The starting design was an antibody Fv directed at a Trm112 family protein from unclassified Gammaproteobacteria.

Target: MSIENSFLEYICCPITKQPLDFVSKELLSKINHSINKSKISRKDGRSIDYSLTNALITKDKTIIYPVYDDFPILIEDYAILMEQIK

Starting design: VH: EVQLVESGAEVKKPGASVKVSCKASGYTFTSYLIHWVRQAPGQRLEWMGWIDPFDGETKYSQKFQDRVTITRDTSASTAYMELSSLRSEDTAIYYCARGPSYNPVITTEDERNNFGYWGQGTLVTVSS VL: QSALTQPASVSGSPGQSITISCTGTSSNIGGSRSISWFQQHPGKAPKLMLYDVSKRPSGVSSRFSGSKSGNTASLTISGLQAEDEADYYCSSKDSNNEWVFGGGTKLTVL

All structures and effects on binding here are computed estimates, not measurements. Numbering is sequential along each chain, and residues without a VH or VL label belong to the target.

VH lay against a target helix, with CDR-H3 at H33 and N36. In CDR-H2, VH W50, D52, D55 and E57 surrounded K37. VL covered the neighbouring loop residues S38, R46, D49 and Y50.

## Trial 1

VH S101->Q was paired with VL K93->R. The serine's backbone had hydrogen-bonded to N36, while the lysine had bonded to S38 and rested against D49. Predicted binding was stronger, and both changes were kept. The glutamine and arginine preserved those hydrogen bonds, and VL R93 and VL R33 gained salt bridges to D49. Better charge pairing may have outweighed the hydrogen bonds lost by CDR-L1.

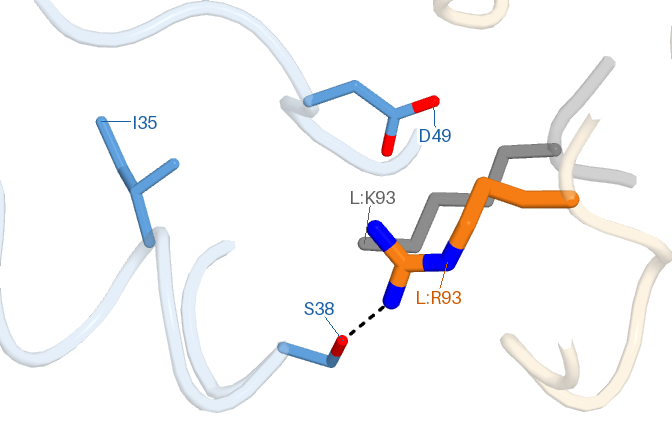
VL K93->R near I35, S38 and D49, with the old side chain gray, the new one orange and target residues blue. These views use one predicted model apiece and draw its polar contacts as dashes; the text goes by what most predictions agree on, which may be fewer bonds.

## Trial 2

The changes were VH N103->L, VL S32->W and VL V53->W. The original residues had only grazed S29, R46 and Y50, and Y50, respectively. The variant was a poorer predicted binder. Both tryptophans lay against Y50, and VL W53 reached Y68, but VL D52 lost Y50 and VL R93 lost its salt bridge. The bulky rings may have displaced more useful contacts.

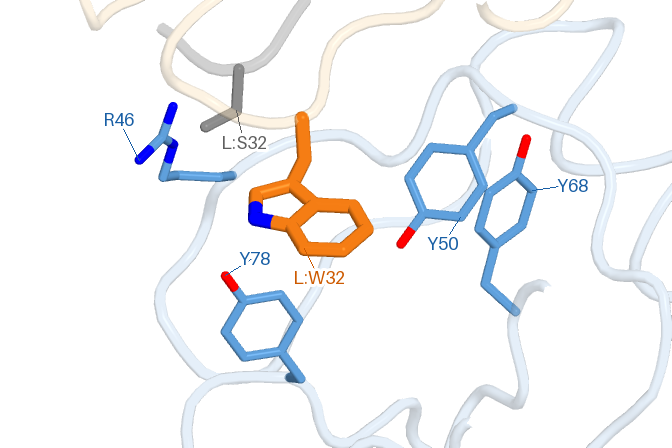
VL S32->W with R46, Y50, Y68 and Y78.

## Trial 3

VH F54->E, G99->D and V105->Y came together. Only the valine had made steady contact, with K25. The set was expected to help and joined the running best. VH Y105 stayed against K25, VH E54 made no steady contact, and VH D99 and the VH P100 backbone gained hydrogen bonds to N36. Satisfying that amide plausibly mattered, although no change was isolated.

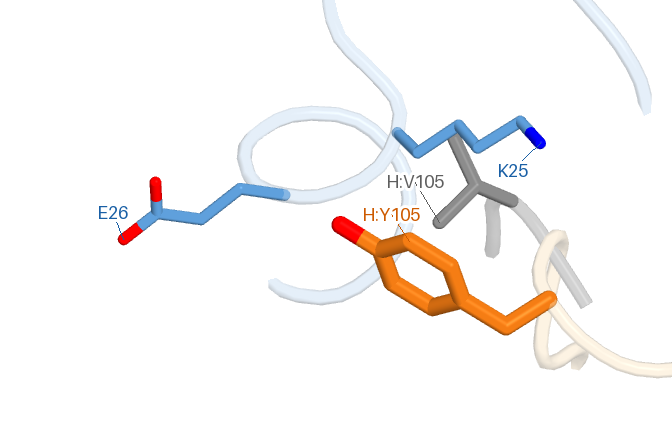
VH V105->Y near K25 and E26, with the old binder overlaid on the new pose.

## Trial 4

VH D55->E lengthened a salt-bridge partner of K37, and VH Y102->L replaced a ring touching L28 and T53. Predicted binding was far weaker. The complex could not be modelled reliably, so neither altered reach nor the missing ring could be singled out.

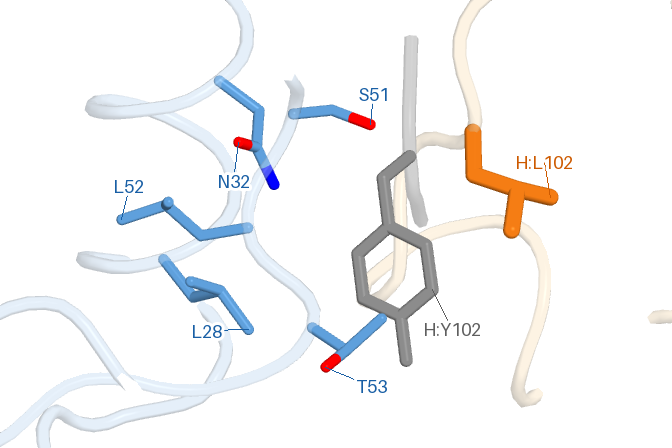
VH Y102->L with L28, N32, S51, L52 and T53.

## Trial 5

VH D55->Q removed a charge paired with K37. VL R33->P replaced an arginine that bridged to D49 and bonded to Y50 through its backbone. The pair was predicted to be very harmful, leaving the binding geometry uncertain. Neither new residue could form a salt bridge, and proline also restricts the backbone, which may explain the decline.

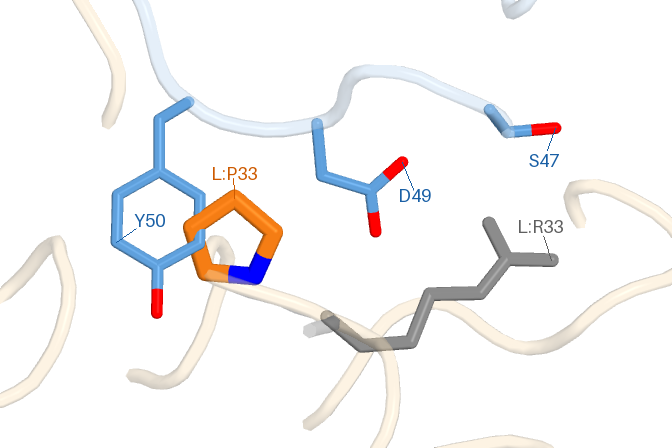
VL R33->P near S47, D49 and Y50, overlaid on the earlier pose.

## Trial 6

VH E57->D shortened an acid bridging K37 and K39, while VL S32->F enlarged a residue at the fringe of R46, D49 and Y50. These changes were expected to hurt badly. No dependable arrangement emerged; insufficient reach and crowding were both possible causes.

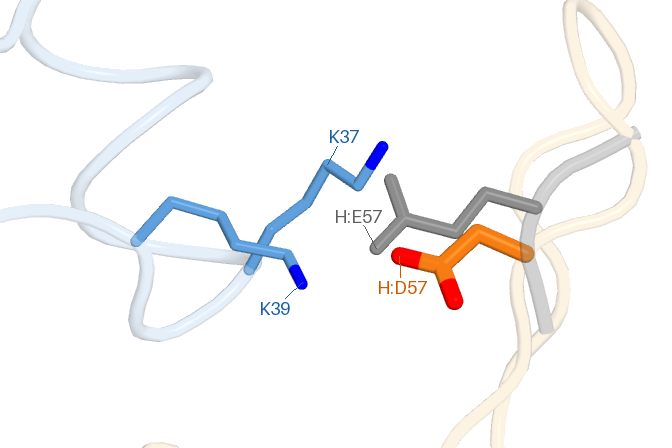
VH E57->D beside K37 and K39.

## Trial 7

VH P104->Y was tried alone. The CDR-H3 proline had nestled against K25, L28 and S29 on the helix. Predicted binding was much weaker. Tyrosine merely brushed S29 and N32, while VL V53 lost Y50 and VL R93 lost its bridge to D49. Proline's compact, rigid ring probably both fitted the helix and shaped the loop.

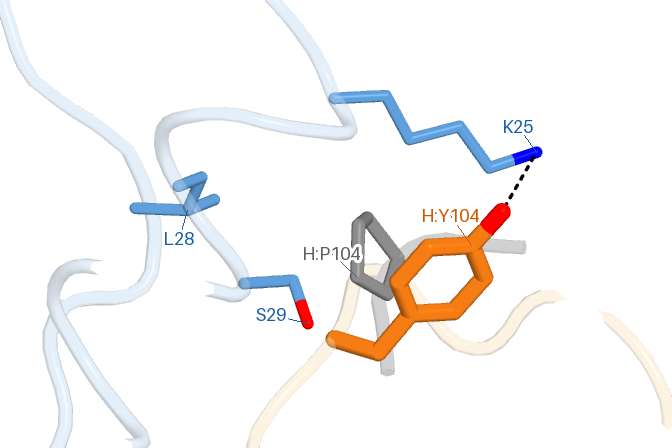
VH P104->Y with K25, L28 and S29.

## Trial 8

This trial combined VH E57->D, VH P104->W and VL D52->M. The old residues had contacted K37 and K39, the K25/L28/S29 patch, and Y50, respectively. The result was a far poorer predicted binder with no trustworthy placement. Another large ring replacing the proline was a plausible cause, though the other changes may have contributed.

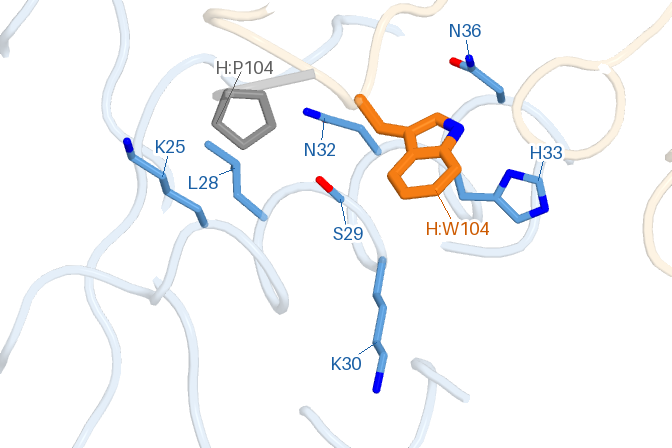
VH P104->W near K25, L28, S29 and neighbouring residues, overlaid on the earlier pose.

## Trial 9

VH Y102->L and P104->K replaced the residues touching L28 and T53, and K25, L28 and S29, respectively. Together they were predicted to be strongly harmful. The leucine's backbone bonded to S51, but the lysine hardly reached N32. VH P100 lost its bond to N36 and VL R93 its salt bridge, suggesting that the disturbance spread beyond the altered positions.

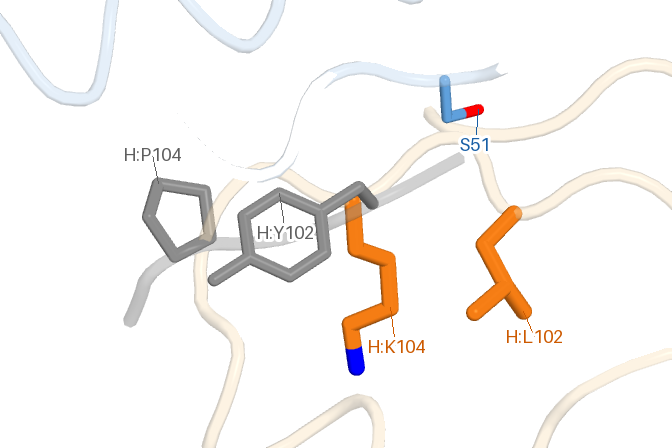
VH Y102->L and P104->K with S51, the old binder overlaid on the new pose.

## Trial 10

VH W50->Y, VL D52->M and VL R93->Y altered residues contacting K37, Y50, and S38 and D49, respectively. Predicted binding was far weaker, and the model found no convincing fit. Tyrosine could not reproduce the arginine's charge pairing with D49, one of several possible explanations.

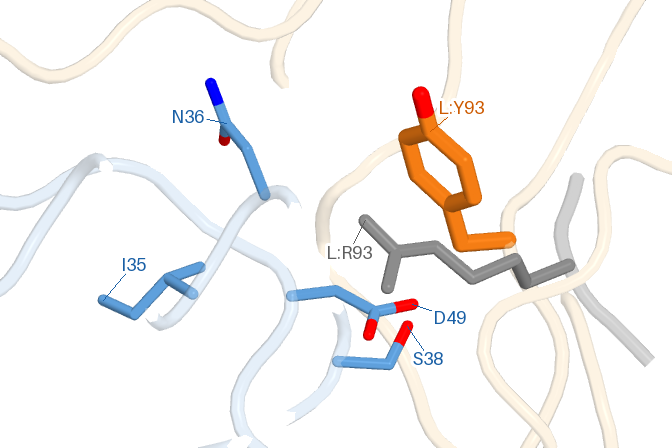
VL R93->Y near I35, N36, S38 and D49, overlaid on the earlier pose.

## Trial 11

VH Y102->N and VL R33->N put small amides in place of the ring against L28 and T53 and an arginine engaging D49 and Y50. This was expected to hurt severely. The placement was unreliable, but losing both aromatic surface and positive charge could account for the result.

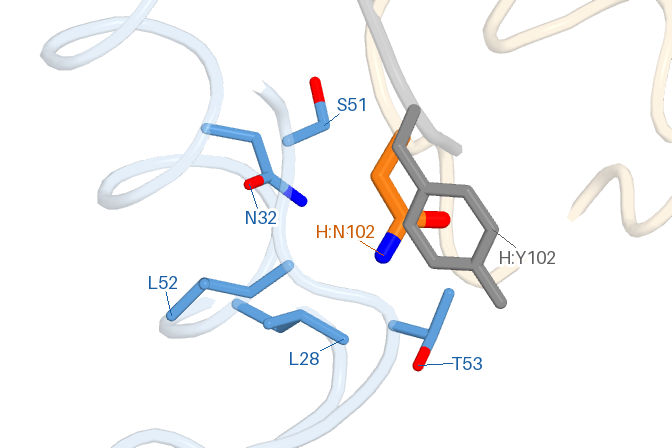
VH Y102->N with L28, N32, S51, L52 and T53.

## Trial 12

VL W99->I changed a CDR-L3 residue with no steady target contact. It was predicted to be helpful and was carried forward. Isoleucine also stayed clear of the target, but VL R93 now leaned against N36. The benefit was presumably indirect, perhaps because the smaller side chain let the loop settle.

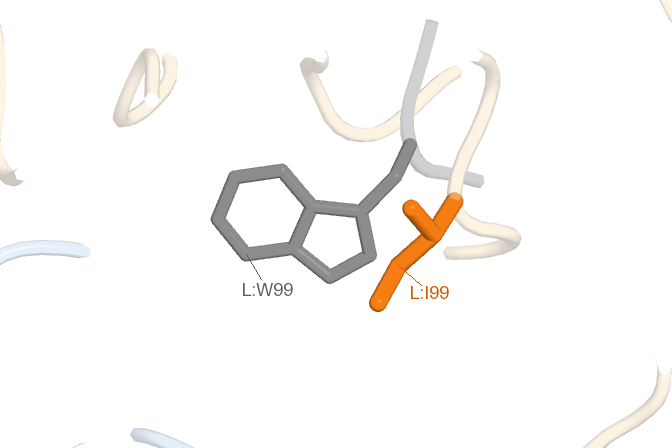
VL W99->I, with no target residue close enough to draw.

## Trial 13

VH P104->Y, at the K25/L28/S29 patch, was joined by VH F115->K, at a position without steady target contact. The variant was a much poorer predicted binder. Tyrosine moved to K30, and the lysine made no lasting contact. Backbone bonds from VH S31 to H33 and VH P100 to N36 disappeared, consistent with a shifted grip on the helix.

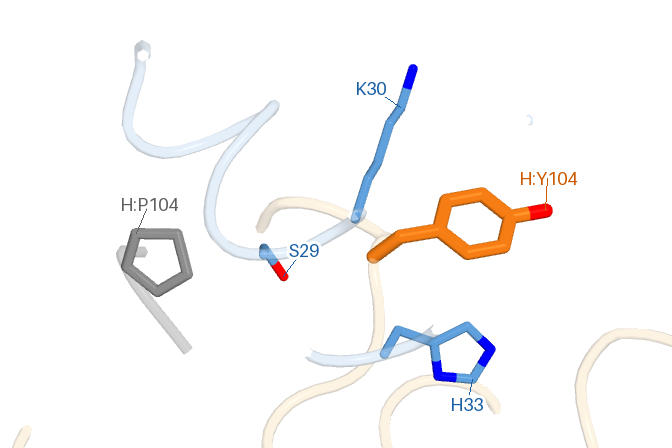
VH P104->Y near S29, K30 and H33, with the old binder overlaid on the new pose.

## Trial 14

VH P104->Y was tested alone in the running best, where proline still touched K25, L28 and S29. Predicted binding was far weaker. Tyrosine only skimmed T53, VH L33 lost H33, and VH Q101 lost N32 and its bond to H33. The proline thus seemed to support neighbouring helix contacts too.

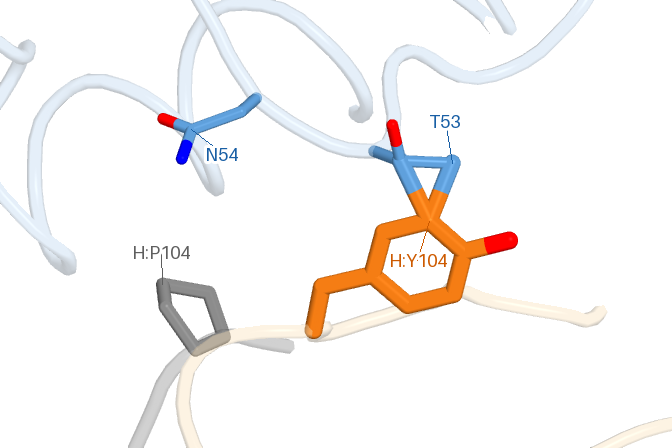
VH P104->Y near T53 and N54, with the old binder overlaid on the new pose.

## Trial 15

VH P104->Y was combined with VH R112->L and VL K55->I. The proline had met its usual helix patch, the arginine had lacked steady contact, and the lysine had grazed S51. The combination was predicted to be very harmful. Tyrosine rested on T53, and neither other replacement engaged the target. New CDR-L1 bonds to D49 apparently could not offset leaving the patch and losing contacts with H33.

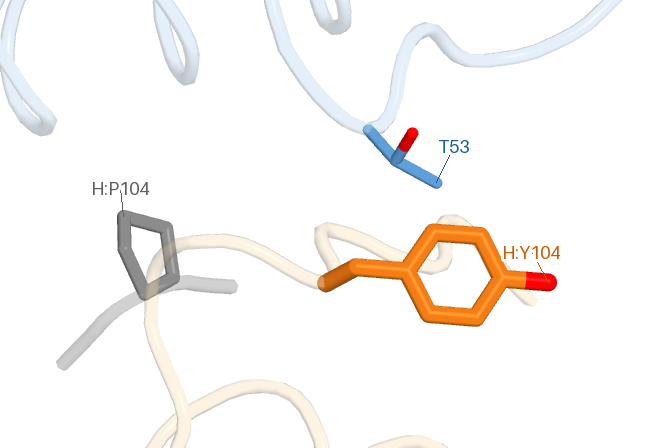
VH P104->Y beside T53, with the old binder overlaid on the new pose.

## Trial 16

VH E109->D in CDR-H3 accompanied VL Y51->Q in the framework. Neither original residue had steadily touched the target. The variant was a better predicted binder and became the running best. The aspartate remained out of contact, the glutamine just reached S51, and VH P100 lost its bond to N36. These contacts did not explain the gain.

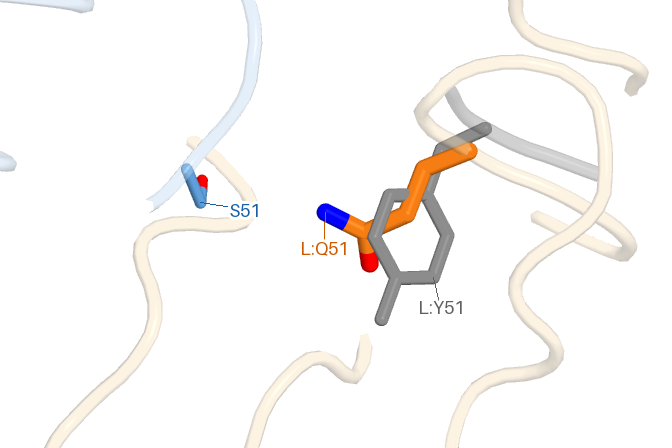
VL Y51->Q beside S51.

## Trial 17

VH P104->Y and F115->K were applied to the new running best. The proline had contacted K25, L28 and S29, while the phenylalanine had no steady partner. Predicted binding was weaker. The lysine stayed off the target, and tyrosine lay against T53, which VH Y102 lost. VH D52 also lost H33 and VH Q101 lost N32, again suggesting a looser hold on the helix.

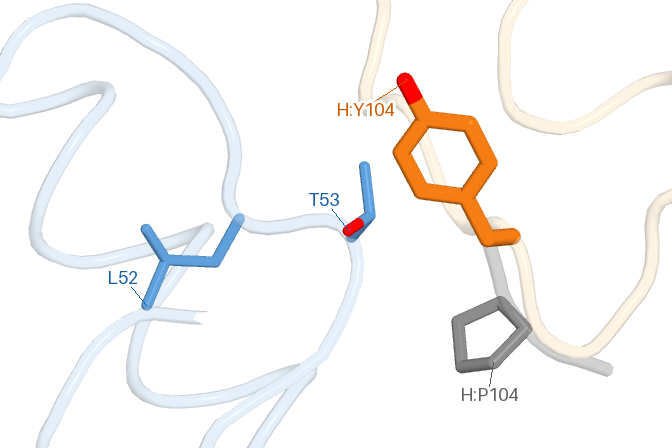
VH P104->Y near L52 and T53, with the old binder overlaid on the new pose.

## Final design and target preferences

The design from trial 16 was the best overall, with far stronger predicted binding than the start and a confidently modelled interface. It carried VH F54->E, G99->D, S101->Q, V105->Y and E109->D, and VL Y51->Q, K93->R and W99->I.

Final design: VH: EVQLVESGAEVKKPGASVKVSCKASGYTFTSYLIHWVRQAPGQRLEWMGWIDPEDGETKYSQKFQDRVTITRDTSASTAYMELSSLRSEDTAIYYCARDPQYNPYITTDDERNNFGYWGQGTLVTVSS VL: QSALTQPASVSGSPGQSITISCTGTSSNIGGSRSISWFQQHPGKAPKLMLQDVSKRPSGVSSRFSGSKSGNTASLTISGLQAEDEADYYCSSRDSNNEIVFGGGTKLTVL

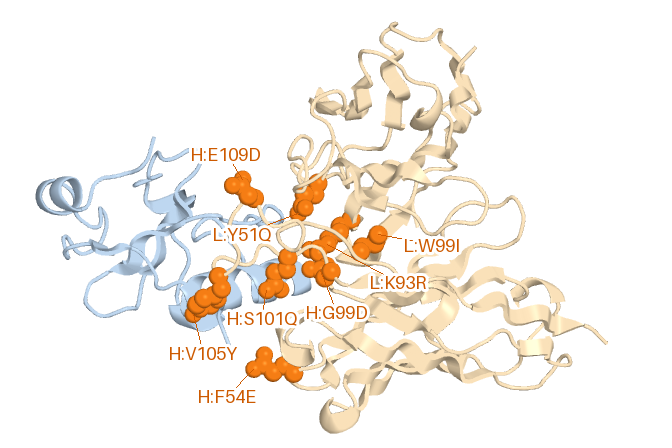
The final complex, with the target pale blue, the binder pale orange and side chains differing from the start as orange spheres.

The predictions favored complementary charges at two sites: acidic VH D52, D55 and E57 around K37 and K39, with VH W50 alongside, and VL R33 and R93 at D49. Along the helix, they favored polar VH D99 and Q101 facing N36 and H33, compact VH P104 against K25, L28 and S29, and aromatic VH Y105 at K25 and E26. VH Y102 covered T53, while VL D52 and V53 met Y50.

The clearest thing to avoid was replacing VH P104 with a larger side chain. Variants that altered the charged contacts or VH Y102, or added bulky rings near Y50, also fared worse in prediction, although those changes always came in combinations.